# An antibody Fv against a putative endoribonuclease L-PSP

A glutamate near the end of a helix offered a binder both a charged side chain and accessible backbone. It belonged to the target, a putative endoribonuclease L-PSP from Actinomycetes, whose sequence here may represent one domain.

Target: MAVSGQVPVDADGAVVGIDDPERQMRQVFHNLGVALAAAGSGFDRLLRITVYLTDLADLAVFRQVRDEHLDPAELPASSLVQVAGLVNPAFRVEIDALAAR

Starting antibody: VH: EVQLVESGGGLVQPGGSLRLSCEASEITLQINFMNWVRQAPGKGLEWVSIILLSGKTFYADSVKGRFTISRDNSKNTMYLQMNSLRAEDTAVYYCAREENPEVLDFWGQGTLVTVSS VL: QSVLTQPPSVSAAPGQKVTISCSGSSSNVRIDYLSWYQQLPGTAPKLLIYDANKRPSGIPDRFSGSKSGTSATLGITGLQTGDEADYYCGTWETGKREVVFGGGTKLTVL

Predicted starting complex, target first:
């Protein structure tokens, strides 16, 4: 199953973590977990992720937050790219995924 | 309705062991960081332990080496194994959900552990 | 030295306003993400404020939070006798995953 790109918004749709990449990444991983669970999947069933960053200076923070959520012995395939921007200029990160059921 | 129900508390002698359980409903422990927080009678809140989604665990210095947090995602249950119990471990033990982002947004009603000879 | 310091007690009359302070010991204390918890007598703590100034659904707007420097403040207006409780601030330090709590503040409504 494919999971649409998750962005750093809370349950009310408000942008979180403006100028705070760590906070944004925690929110995006949380939103990804919710989406996976709603589809009967989980982080342990990820096949791949695609990570879109607006600033590669955030890469170390991404790895830190990923390692809070994913088992480092069973990481999915991944692509991480820098993009010129995301749909909201306040977003620093977006992640989409493919997962098994 | 989100519910967290702690169980396994009771009276135990110093040096004894107990295993606490926290059973969740309406939330999936697999997508939440789960914490144990305790409160000694008449005292404030003291954080005890967290288990991250990766399975990584952290402990307060006062319990390191004696307590072990774990979870069983298939039972939607978190555990706290408490060994080598001391009088100062006497407290109500709460499980608390840390829904990312880093907020203890939901708490169980607690289970009392009394360590006394 | 406590990482988070709160006054041990505050009091005010019904209908009045009270503030409760929570001071961090250093810039490593993440005040921007500080939460306030209400613990009514004989009950579990309940989230009151998160991210220093946000209210969860169901919390009335007479509860408010603010921050300045290394300190946070809980404000309660229109005090009611049902607001008598212990109030805790909680957050963490940069680089640590443990939650730290203040010592708690007992609010008495006279």
């Amino acid at each position: 199953m494919a999971v649409s790109g998750q962005v750093p918004v809370d349950a009310d749709g408000a942008v979180v973590g403006i100028d705070d990449p760590e906070r944004q990444m925690r929110q995006v991983f949380h939103n990804l977990g919710v989406a996976l669970a709603a589809a009967g999947s989980g982080f342990d069933r990820l096949l791949r992720i695609t990570v879109y960053l607006t600033d590669l200076a955030d890469l170390a923070v991404f790895r830190q937050v990923r390692d809070e959520h994913l088992d480092p012995a069973e990481l999915p395939a991944s692509s991480l790219v820098q993009v010129a921007g995301l749909v909201n200029p306040a977003f620093r990160v977006e992640i989409d995924a493919l997962a098994a059921r | 309705e989100v519910q967290l129900v702690e169980s396994g508390g009771g009276l135990v002698q110093p040096g004894g062991s107990l295993r606490l359980s926290c059973e969740a409903s309406e939330i999936t422990l697999q997508i939440n960081f789960m914490n144990w927080v305790r409160q000694a009678p008449g005292k404030g809140l003291e954080w005890v332990s967290i288990i991250l989604l990766s399975g990584k665990t952290f402990y307060a210095d006062s319990v390191k080496g004696r307590f072990t947090i774990s979870r069983d995602n298939s039972k939607n249950t978190m555990y706290l194994q408490m060994n080598s119990l001391r009088a100062e471990d006497t407290a109500v033990y709460y499980c608390a959900r840390e829904e990312n982002p880093e907020v203890l947004d939901f708490w169980g009603q607690g289970t009392l552990v009394t360590v006394s000879s | 030295q406590s990482v988070l310091t709160q006054p041990p007690s505050v009091s005010a009359a019904p209908g009045q306003k009270v503030t409760i302070s929570c001071s961090g010991s250093s810039s490593n204390v993440r005040i921007d993400y500080l939460s306030w918890y209400q613990q009514l007598p004989g009950t579990a703590p309940k989230l009151l404020i998160y991210d220093a100034n946000k209210r969860p659904s169901g919390i009335p707007d007479r509860f408010s939070g603010s921050k300045s420097g290394t300190s946070a403040t809980l404000g309660i207006t229109g005090l009611q006798t049902g607001d008598e409780a212990d109030y805790y601030c909680g957050t963490w330090e940069t680089g640590k995953r443990e939650v730290v709590f203040g010592g708690g503040t007992k609010l008495t409504v006279l």

Every structure and binding outcome below came from computation rather than experiment. Residues are numbered sequentially along each chain, not by an antibody scheme.

At the start, heavy-chain CDR-H2 lay against that glutamate, target Glu68, while CDR-H3 and the light chain faced target Arg23 and Arg26. The starting antibody was the first lead, and each design was built on and compared with the current lead.

## Design 1: light-chain R30L

Light-chain Arg30, in CDR-L1, formed a salt bridge with target Glu22. Predicted affinity fell with leucine, which made no lasting contact, probably because it could not replace the charge pairing.

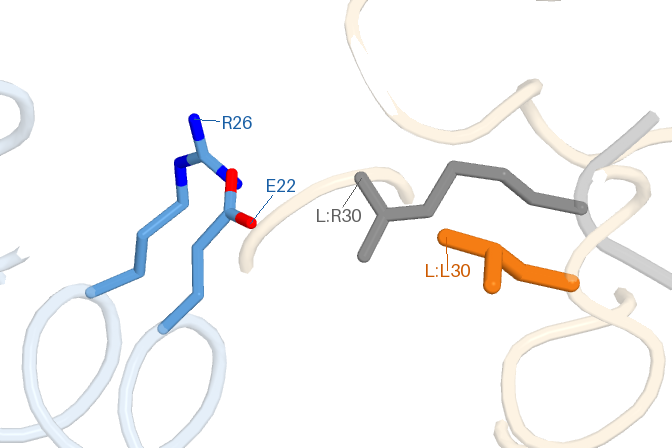
Light-chain R30L near target Glu22 and Arg26, with the old side chain gray, the new one orange and target residues blue. Here and below, any dashes link polar atoms that lie close in one sampled model; the text goes by what most predictions agree on, which may be fewer bonds.

## Design 2: heavy-chain I31T, N100H and E102D

Heavy-chain Ile31, in CDR-H1, touched target Ala37. In CDR-H3, Asn100 touched target His30 and hydrogen-bonded to His69 and the Arg26 backbone, while Glu102 paired with Arg26. Predicted affinity was about the same, and the lead stayed. Thr31 and Asp102 had no steady partners, and His100 only grazed the target, so the contacts did not explain this tolerance.

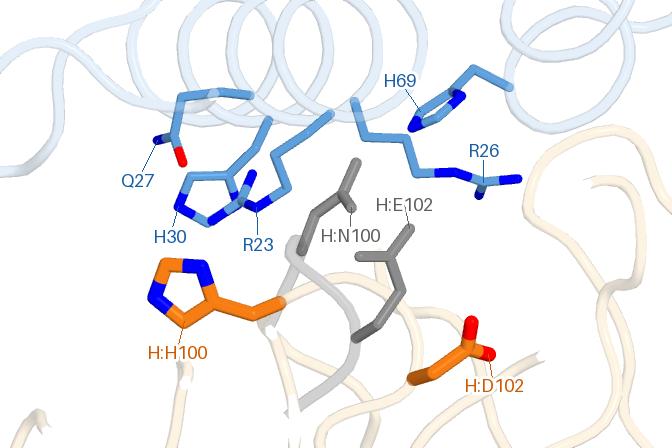
Heavy-chain N100H and E102D with target Arg23, Arg26, Gln27, His30 and His69.

## Design 3: heavy-chain L53V, N100T and P101V

Heavy-chain Leu53 rested on target Phe43 and His69 and shared a backbone hydrogen bond with Glu68. Asn100 engaged target Arg26, His30 and His69, and Pro101 touched Arg23. Predicted affinity rose, making this the current lead.

Val53 and Val101 kept their predecessors' contacts, while Thr100 met target Gln27 and His30. The antibody shifted, and light-chain Arg30 lost its salt bridge. The loops may have seated better, but no single substitution could be credited.

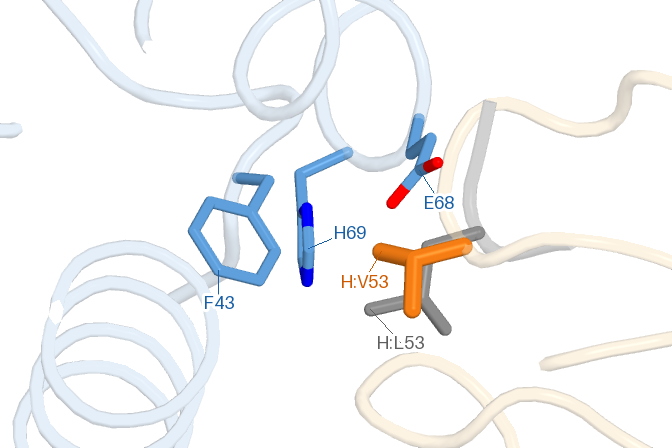
Heavy-chain L53V with target Phe43, Glu68 and His69.

## Design 4: heavy-chain L52N and light-chain Y50K

Heavy-chain Leu52 leaned on target Glu68, and light-chain framework residue Tyr50 brushed target Arg23. Predicted affinity was far lower. Lys50 formed a salt bridge with target Asp12 in a shifted pose, but Asn52 only skimmed His69, and heavy-chain Phe33 left Glu68. The new charge pair apparently could not offset the disturbed packing.

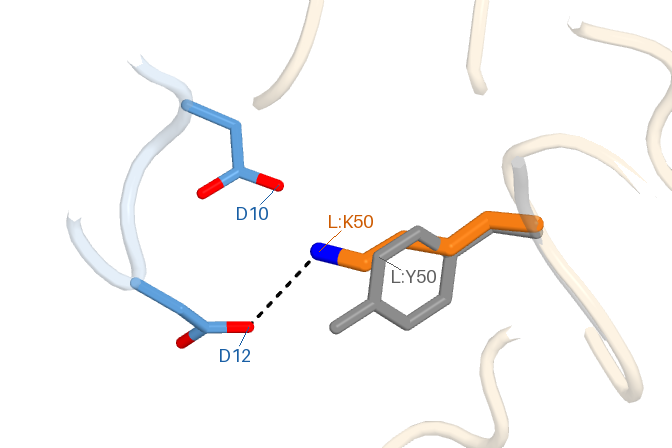
Light-chain Y50K near target Asp10 and Asp12, with the old binder overlaid on the new pose.

## Design 5: light-chain Y50T

Light-chain Tyr50, in glancing contact with target Arg23, became threonine. Predicted affinity hardly moved, and the substitution was not kept. Thr50 had no steady contact, while light-chain Tyr33 regained its packing against Arg23. The ring at position 50 seemed dispensable.

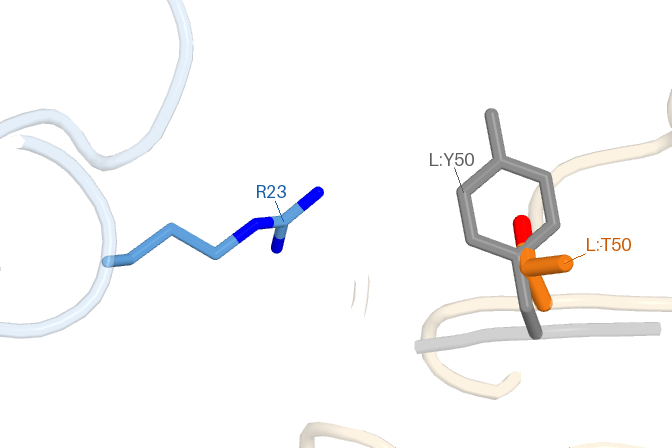
Light-chain Y50T beside target Arg23.

## Design 6: heavy-chain I31L and S54R, light-chain Y33D

Heavy-chain Ile31 now covered target Gly33, Val34 and Phe43. Heavy-chain Ser54 hydrogen-bonded to the backbone of target Asp67 and Glu68, and light-chain Tyr33 to target Asp20. Predicted affinity fell sharply, and no reliable binding arrangement emerged. Crowding by arginine or repulsion between the aspartates was plausible, but neither could be established.

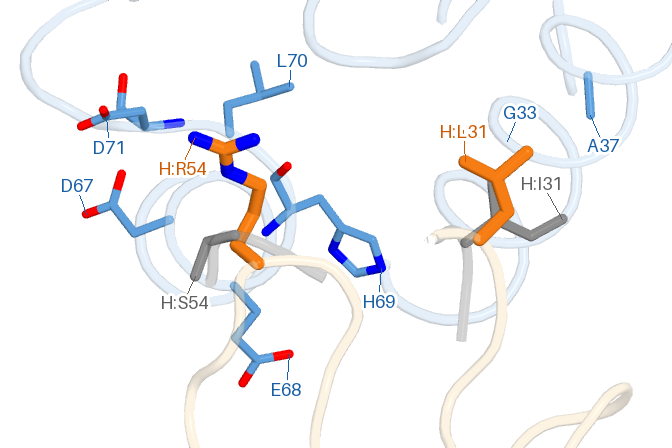
Heavy-chain S54R and I31L with target Gly33, Ala37 and Asp67 through Asp71.

## Design 7: heavy-chain S54D

Besides bonding to the target backbone, heavy-chain Ser54 nestled against target Glu68, His69 and Leu70. With aspartate, predicted affinity was much lower. The pose shifted, and Asp54 touched target Phe43 and His69 without the hydrogen bonds. A carboxylate cannot donate to backbone carbonyls as a hydroxyl can, which probably made it a poor fit for this helix end.

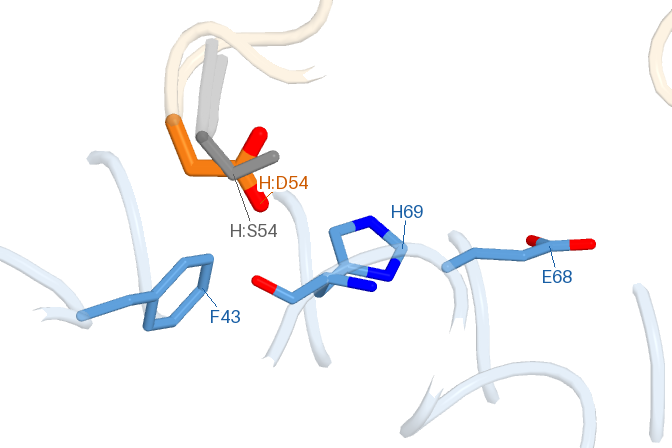
Heavy-chain S54D near target Phe43, Glu68 and His69, with the old binder overlaid on the new pose.

## Design 8: heavy-chain V53I

Heavy-chain Val53 contacted target Phe43 and His69 and bonded to the Glu68 backbone. Isoleucine left predicted affinity essentially unchanged and was not adopted. It preserved these interactions, suggesting room for a slightly larger aliphatic side chain.

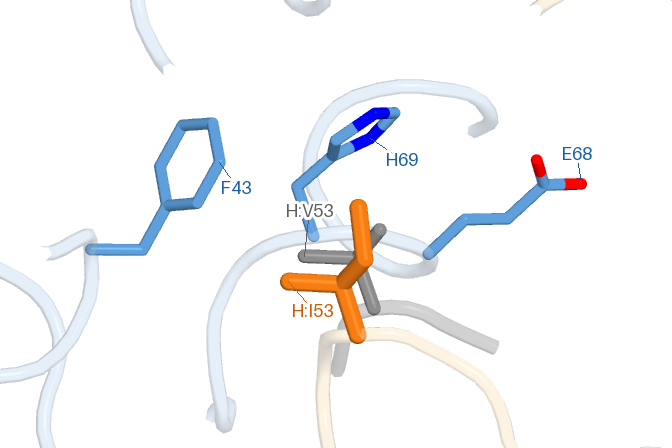
Heavy-chain V53I with target Phe43, Glu68 and His69.

## Design 9: heavy-chain L52K

Lysine replaced heavy-chain Leu52, which lay against target Glu68. Predicted affinity fell. Lys52 kept that contact and added a salt bridge to Glu68, but it also approached target Arg26. Repulsion and the cost of removing water from a charge may have outweighed the pairing.

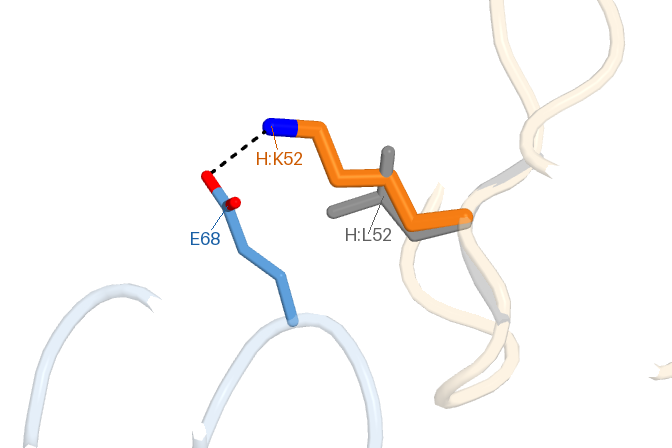
Heavy-chain L52K beside target Glu68.

## Design 10: heavy-chain Q30K and S54N

Heavy-chain Gln30 hydrogen-bonded to target Asp44, and Ser54 to the backbone of target Asp67 and Glu68. A large fall in predicted affinity followed. Lys30 merely grazed Asp44 and its neighbors. Asn54 kept some of serine's bonds but lost contact with target Leu70, and heavy-chain Val53 lost its backbone bond to Glu68. Either substitution could have been responsible.

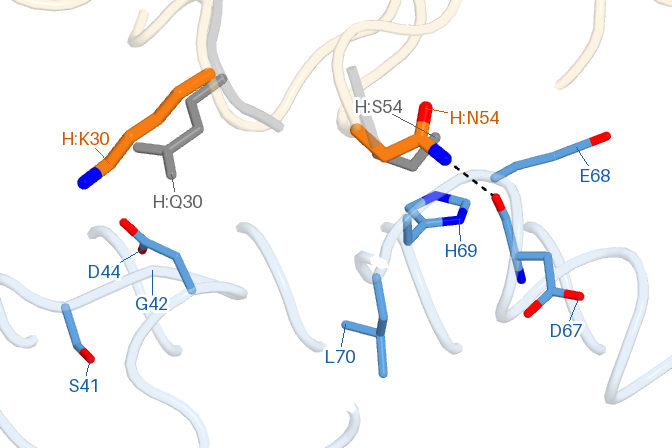
Heavy-chain S54N and Q30K with target Asp44 and Asp67 through Leu70.

## Design 11: heavy-chain I31E and V53D, light-chain Y50F

Heavy-chain Ile31 and Val53 both touched target Phe43, while light-chain Tyr50 skimmed target Arg23. Predicted affinity was far lower, and the antibody could not be placed with confidence. Carboxylates facing a nonpolar patch were a likely cause, though the substitutions were not tested separately.

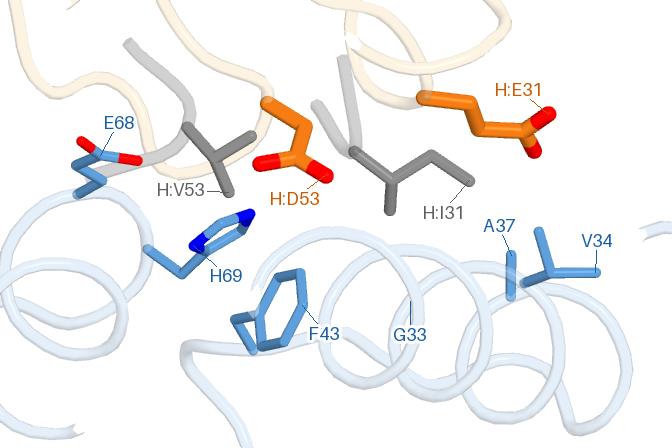
Heavy-chain I31E and V53D with target Gly33, Val34, Phe43, Glu68 and His69.

## Design 12: light-chain W92N

Light-chain Trp92, in CDR-L3, had no persistent target contact. Predicted affinity was higher with asparagine, and this became the current lead. Asn92 also lacked a steady partner, so the effect was presumably indirect. Light-chain Tyr33 settled against target Arg23, and light-chain Lys54 no longer lay near that like charge. Light-chain Arg30 recovered its bridge to target Glu22, although it also neared Arg26.

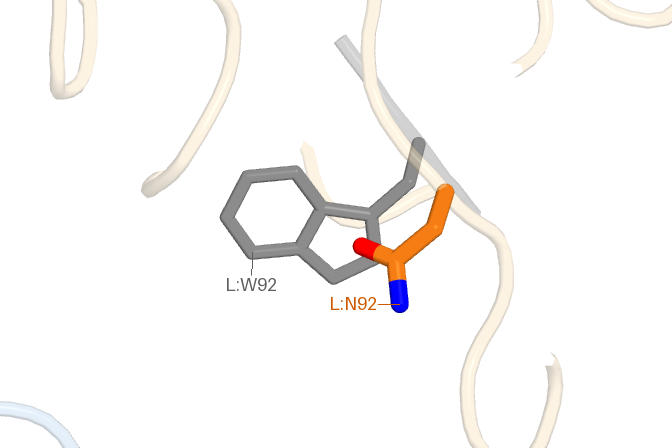
Light-chain W92N, with no target residue close enough to draw.

## Design 13: heavy-chain S54G and E102F

Heavy-chain Ser54 sat against target Glu68 through Leu70. Heavy-chain Glu102 bridged target Arg23 and Arg26, despite lying near Glu22. Predicted affinity fell. In a shifted pose, Gly54 only brushed target Phe43, and Phe102 lay against Arg26 without salt bridges. Both losses may have contributed.

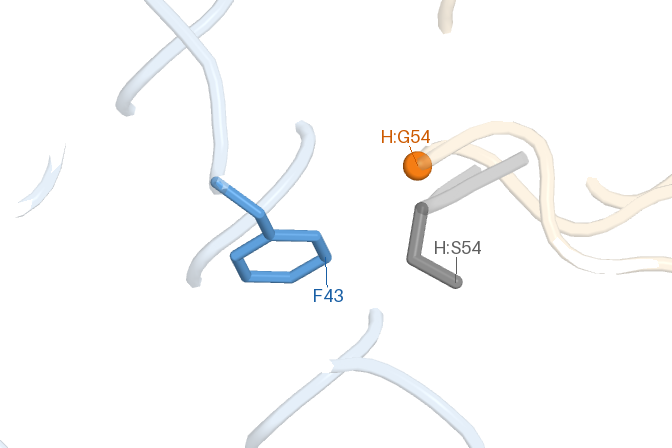
Heavy-chain S54G near target Phe43, with the old binder overlaid on the new pose.

## Design 14: heavy-chain S54Y

Tyrosine replaced heavy-chain Ser54, which touched target Glu68 through Leu70 and shared a backbone hydrogen bond with Glu68. Predicted affinity fell steeply. Tyr54 reached His69 and Leu70, but both it and heavy-chain Phe33 lost Glu68. The ring was probably too bulky for serine's close approach.

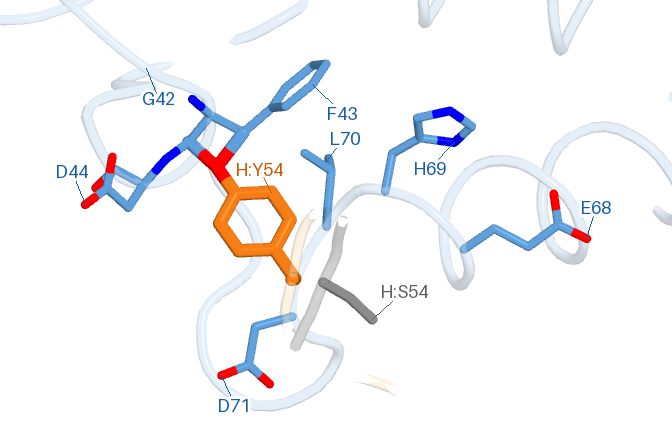
Heavy-chain S54Y with target Gly42 through Asp44 and Glu68 through Asp71.

## Design 15: heavy-chain I31R and L52E

Heavy-chain Ile31 covered target Gly33, Val34 and Phe43, and Leu52 met target Glu68. Predicted affinity was much lower. The antibody moved, placing Arg31 against target Ala37 and Ala38 and pulling heavy-chain Val53 off Phe43 and His69. Glu52 touched His69 but sat near the like-charged Glu68. Repulsion and lost nonpolar packing were both plausible causes.

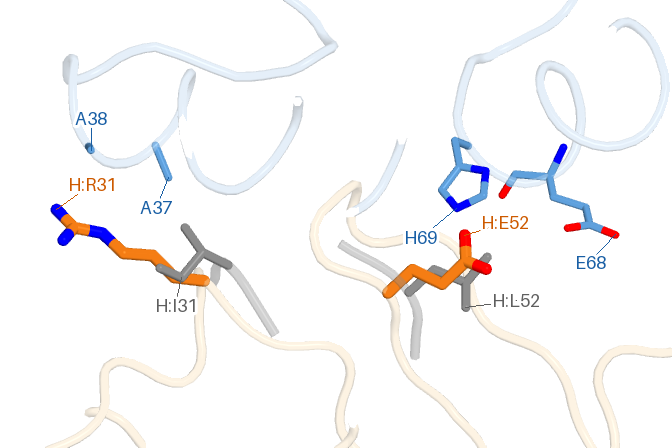
Heavy-chain I31R and L52E near target Ala37, Ala38, Glu68 and His69, with the old binder overlaid on the new pose.

## Design 16: heavy-chain E99S and light-chain K96S

Neither heavy-chain Glu99 in CDR-H3 nor light-chain Lys96 in CDR-L3 steadily contacted the target in the current lead. Predicted affinity rose, and both substitutions were carried forward. The serines made no lasting contacts either. Heavy-chain Val101 regained contact with target Arg23, while light-chain Arg30 lost its salt bridge, a trade that did not clearly explain the gain.

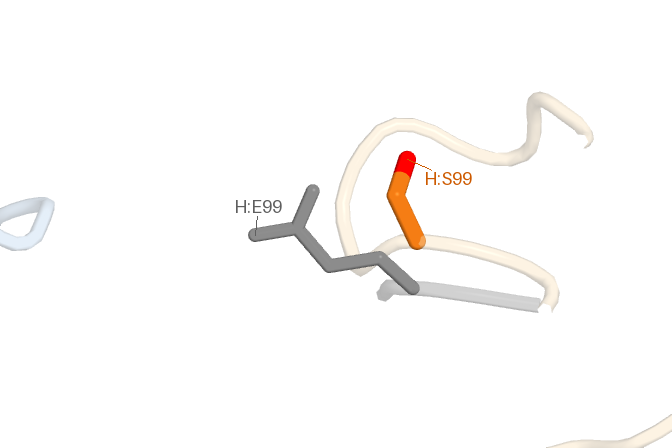
Heavy-chain E99S, with no target residue close enough to draw.

## Design 17: heavy-chain I31T and S54K

Heavy-chain Ile31 occupied the patch around target Val34, and Ser54 bonded to the backbone of target Asp67 and Glu68. Predicted affinity fell greatly, leaving no dependable model of the complex. Lysine was the likelier culprit, since Thr31 had been tolerated earlier, albeit in another pose and with other substitutions.

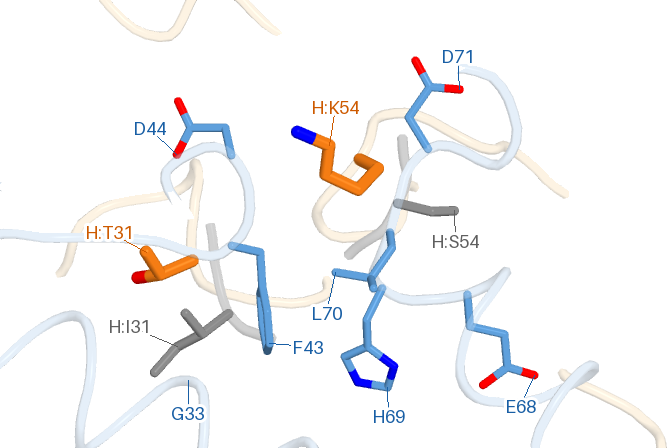
Heavy-chain S54K and I31T with target Gly33, Phe43, Asp44 and Glu68 through Asp71.

## Design 18: heavy-chain V53H

Heavy-chain Val53 rested on target Phe43 and His69, its backbone bonded to Glu68. Histidine made predicted affinity far lower. His53 still touched both rings, but the backbone bond disappeared and heavy-chain Ile31 lost Phe43. A polar ring apparently fitted poorly where aliphatic side chains had served.

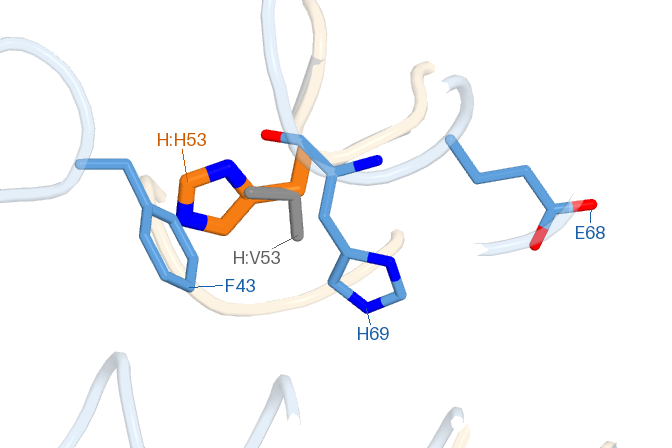
Heavy-chain V53H with target Phe43, Glu68 and His69.

## The resulting antibody

Design 16 was the best overall, with a confidently modelled interface and far higher predicted affinity than the start. It carried heavy-chain L53V, E99S, N100T and P101V with light-chain W92N and K96S.

Final antibody: VH: EVQLVESGGGLVQPGGSLRLSCEASEITLQINFMNWVRQAPGKGLEWVSIILVSGKTFYADSVKGRFTISRDNSKNTMYLQMNSLRAEDTAVYYCARESTVEVLDFWGQGTLVTVSS VL: QSVLTQPPSVSAAPGQKVTISCSGSSSNVRIDYLSWYQQLPGTAPKLLIYDANKRPSGIPDRFSGSKSGTSATLGITGLQTGDEADYYCGTNETGSREVVFGGGTKLTVL

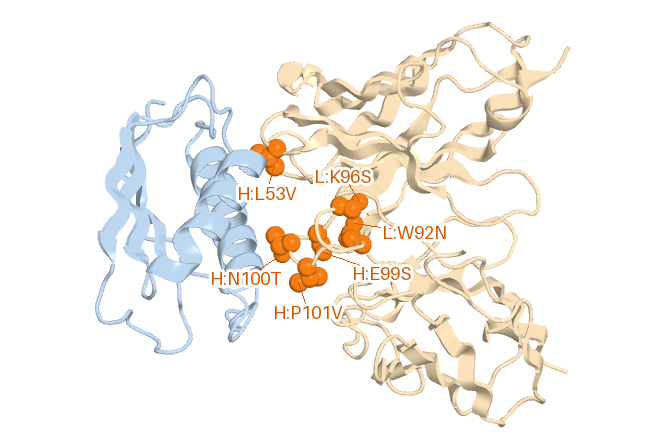
The final complex, with the target pale blue, the binder pale orange and side chains that differ from the start as orange spheres.

## What the predictions favored

The predictions favored a close fit between CDR-H2 and the helix end at target Glu68. Heavy-chain position 54 preferred serine, small and able to donate hydrogen bonds; every design replacing it had lower predicted affinity, although only aspartate and tyrosine were tested alone. Heavy-chain position 53 suited valine or isoleucine against target Phe43 and His69, and position 52 suited leucine. Heavy-chain Ile31 and Phe33 extended this nonpolar surface.

Around target Arg23 and Arg26, the favored model paired those charges with heavy-chain Glu102 and light-chain Asp51. Heavy-chain Val101 and light-chain Tyr33 flanked Arg23, and heavy-chain Thr100 hydrogen-bonded to target Gln27. Smaller, neutral polar residues were favored just outside the interface, at light-chain 92 and, as a pair, heavy-chain 99 and light-chain 96.

The predictions argued against bulk or charge at heavy-chain 54, a polar ring at 53, and charges at 31, 52 or 53, though most of those charges were tried only in combination. A new salt bridge was not enough to raise predicted affinity when it came with a nearby like charge or disturbed packing.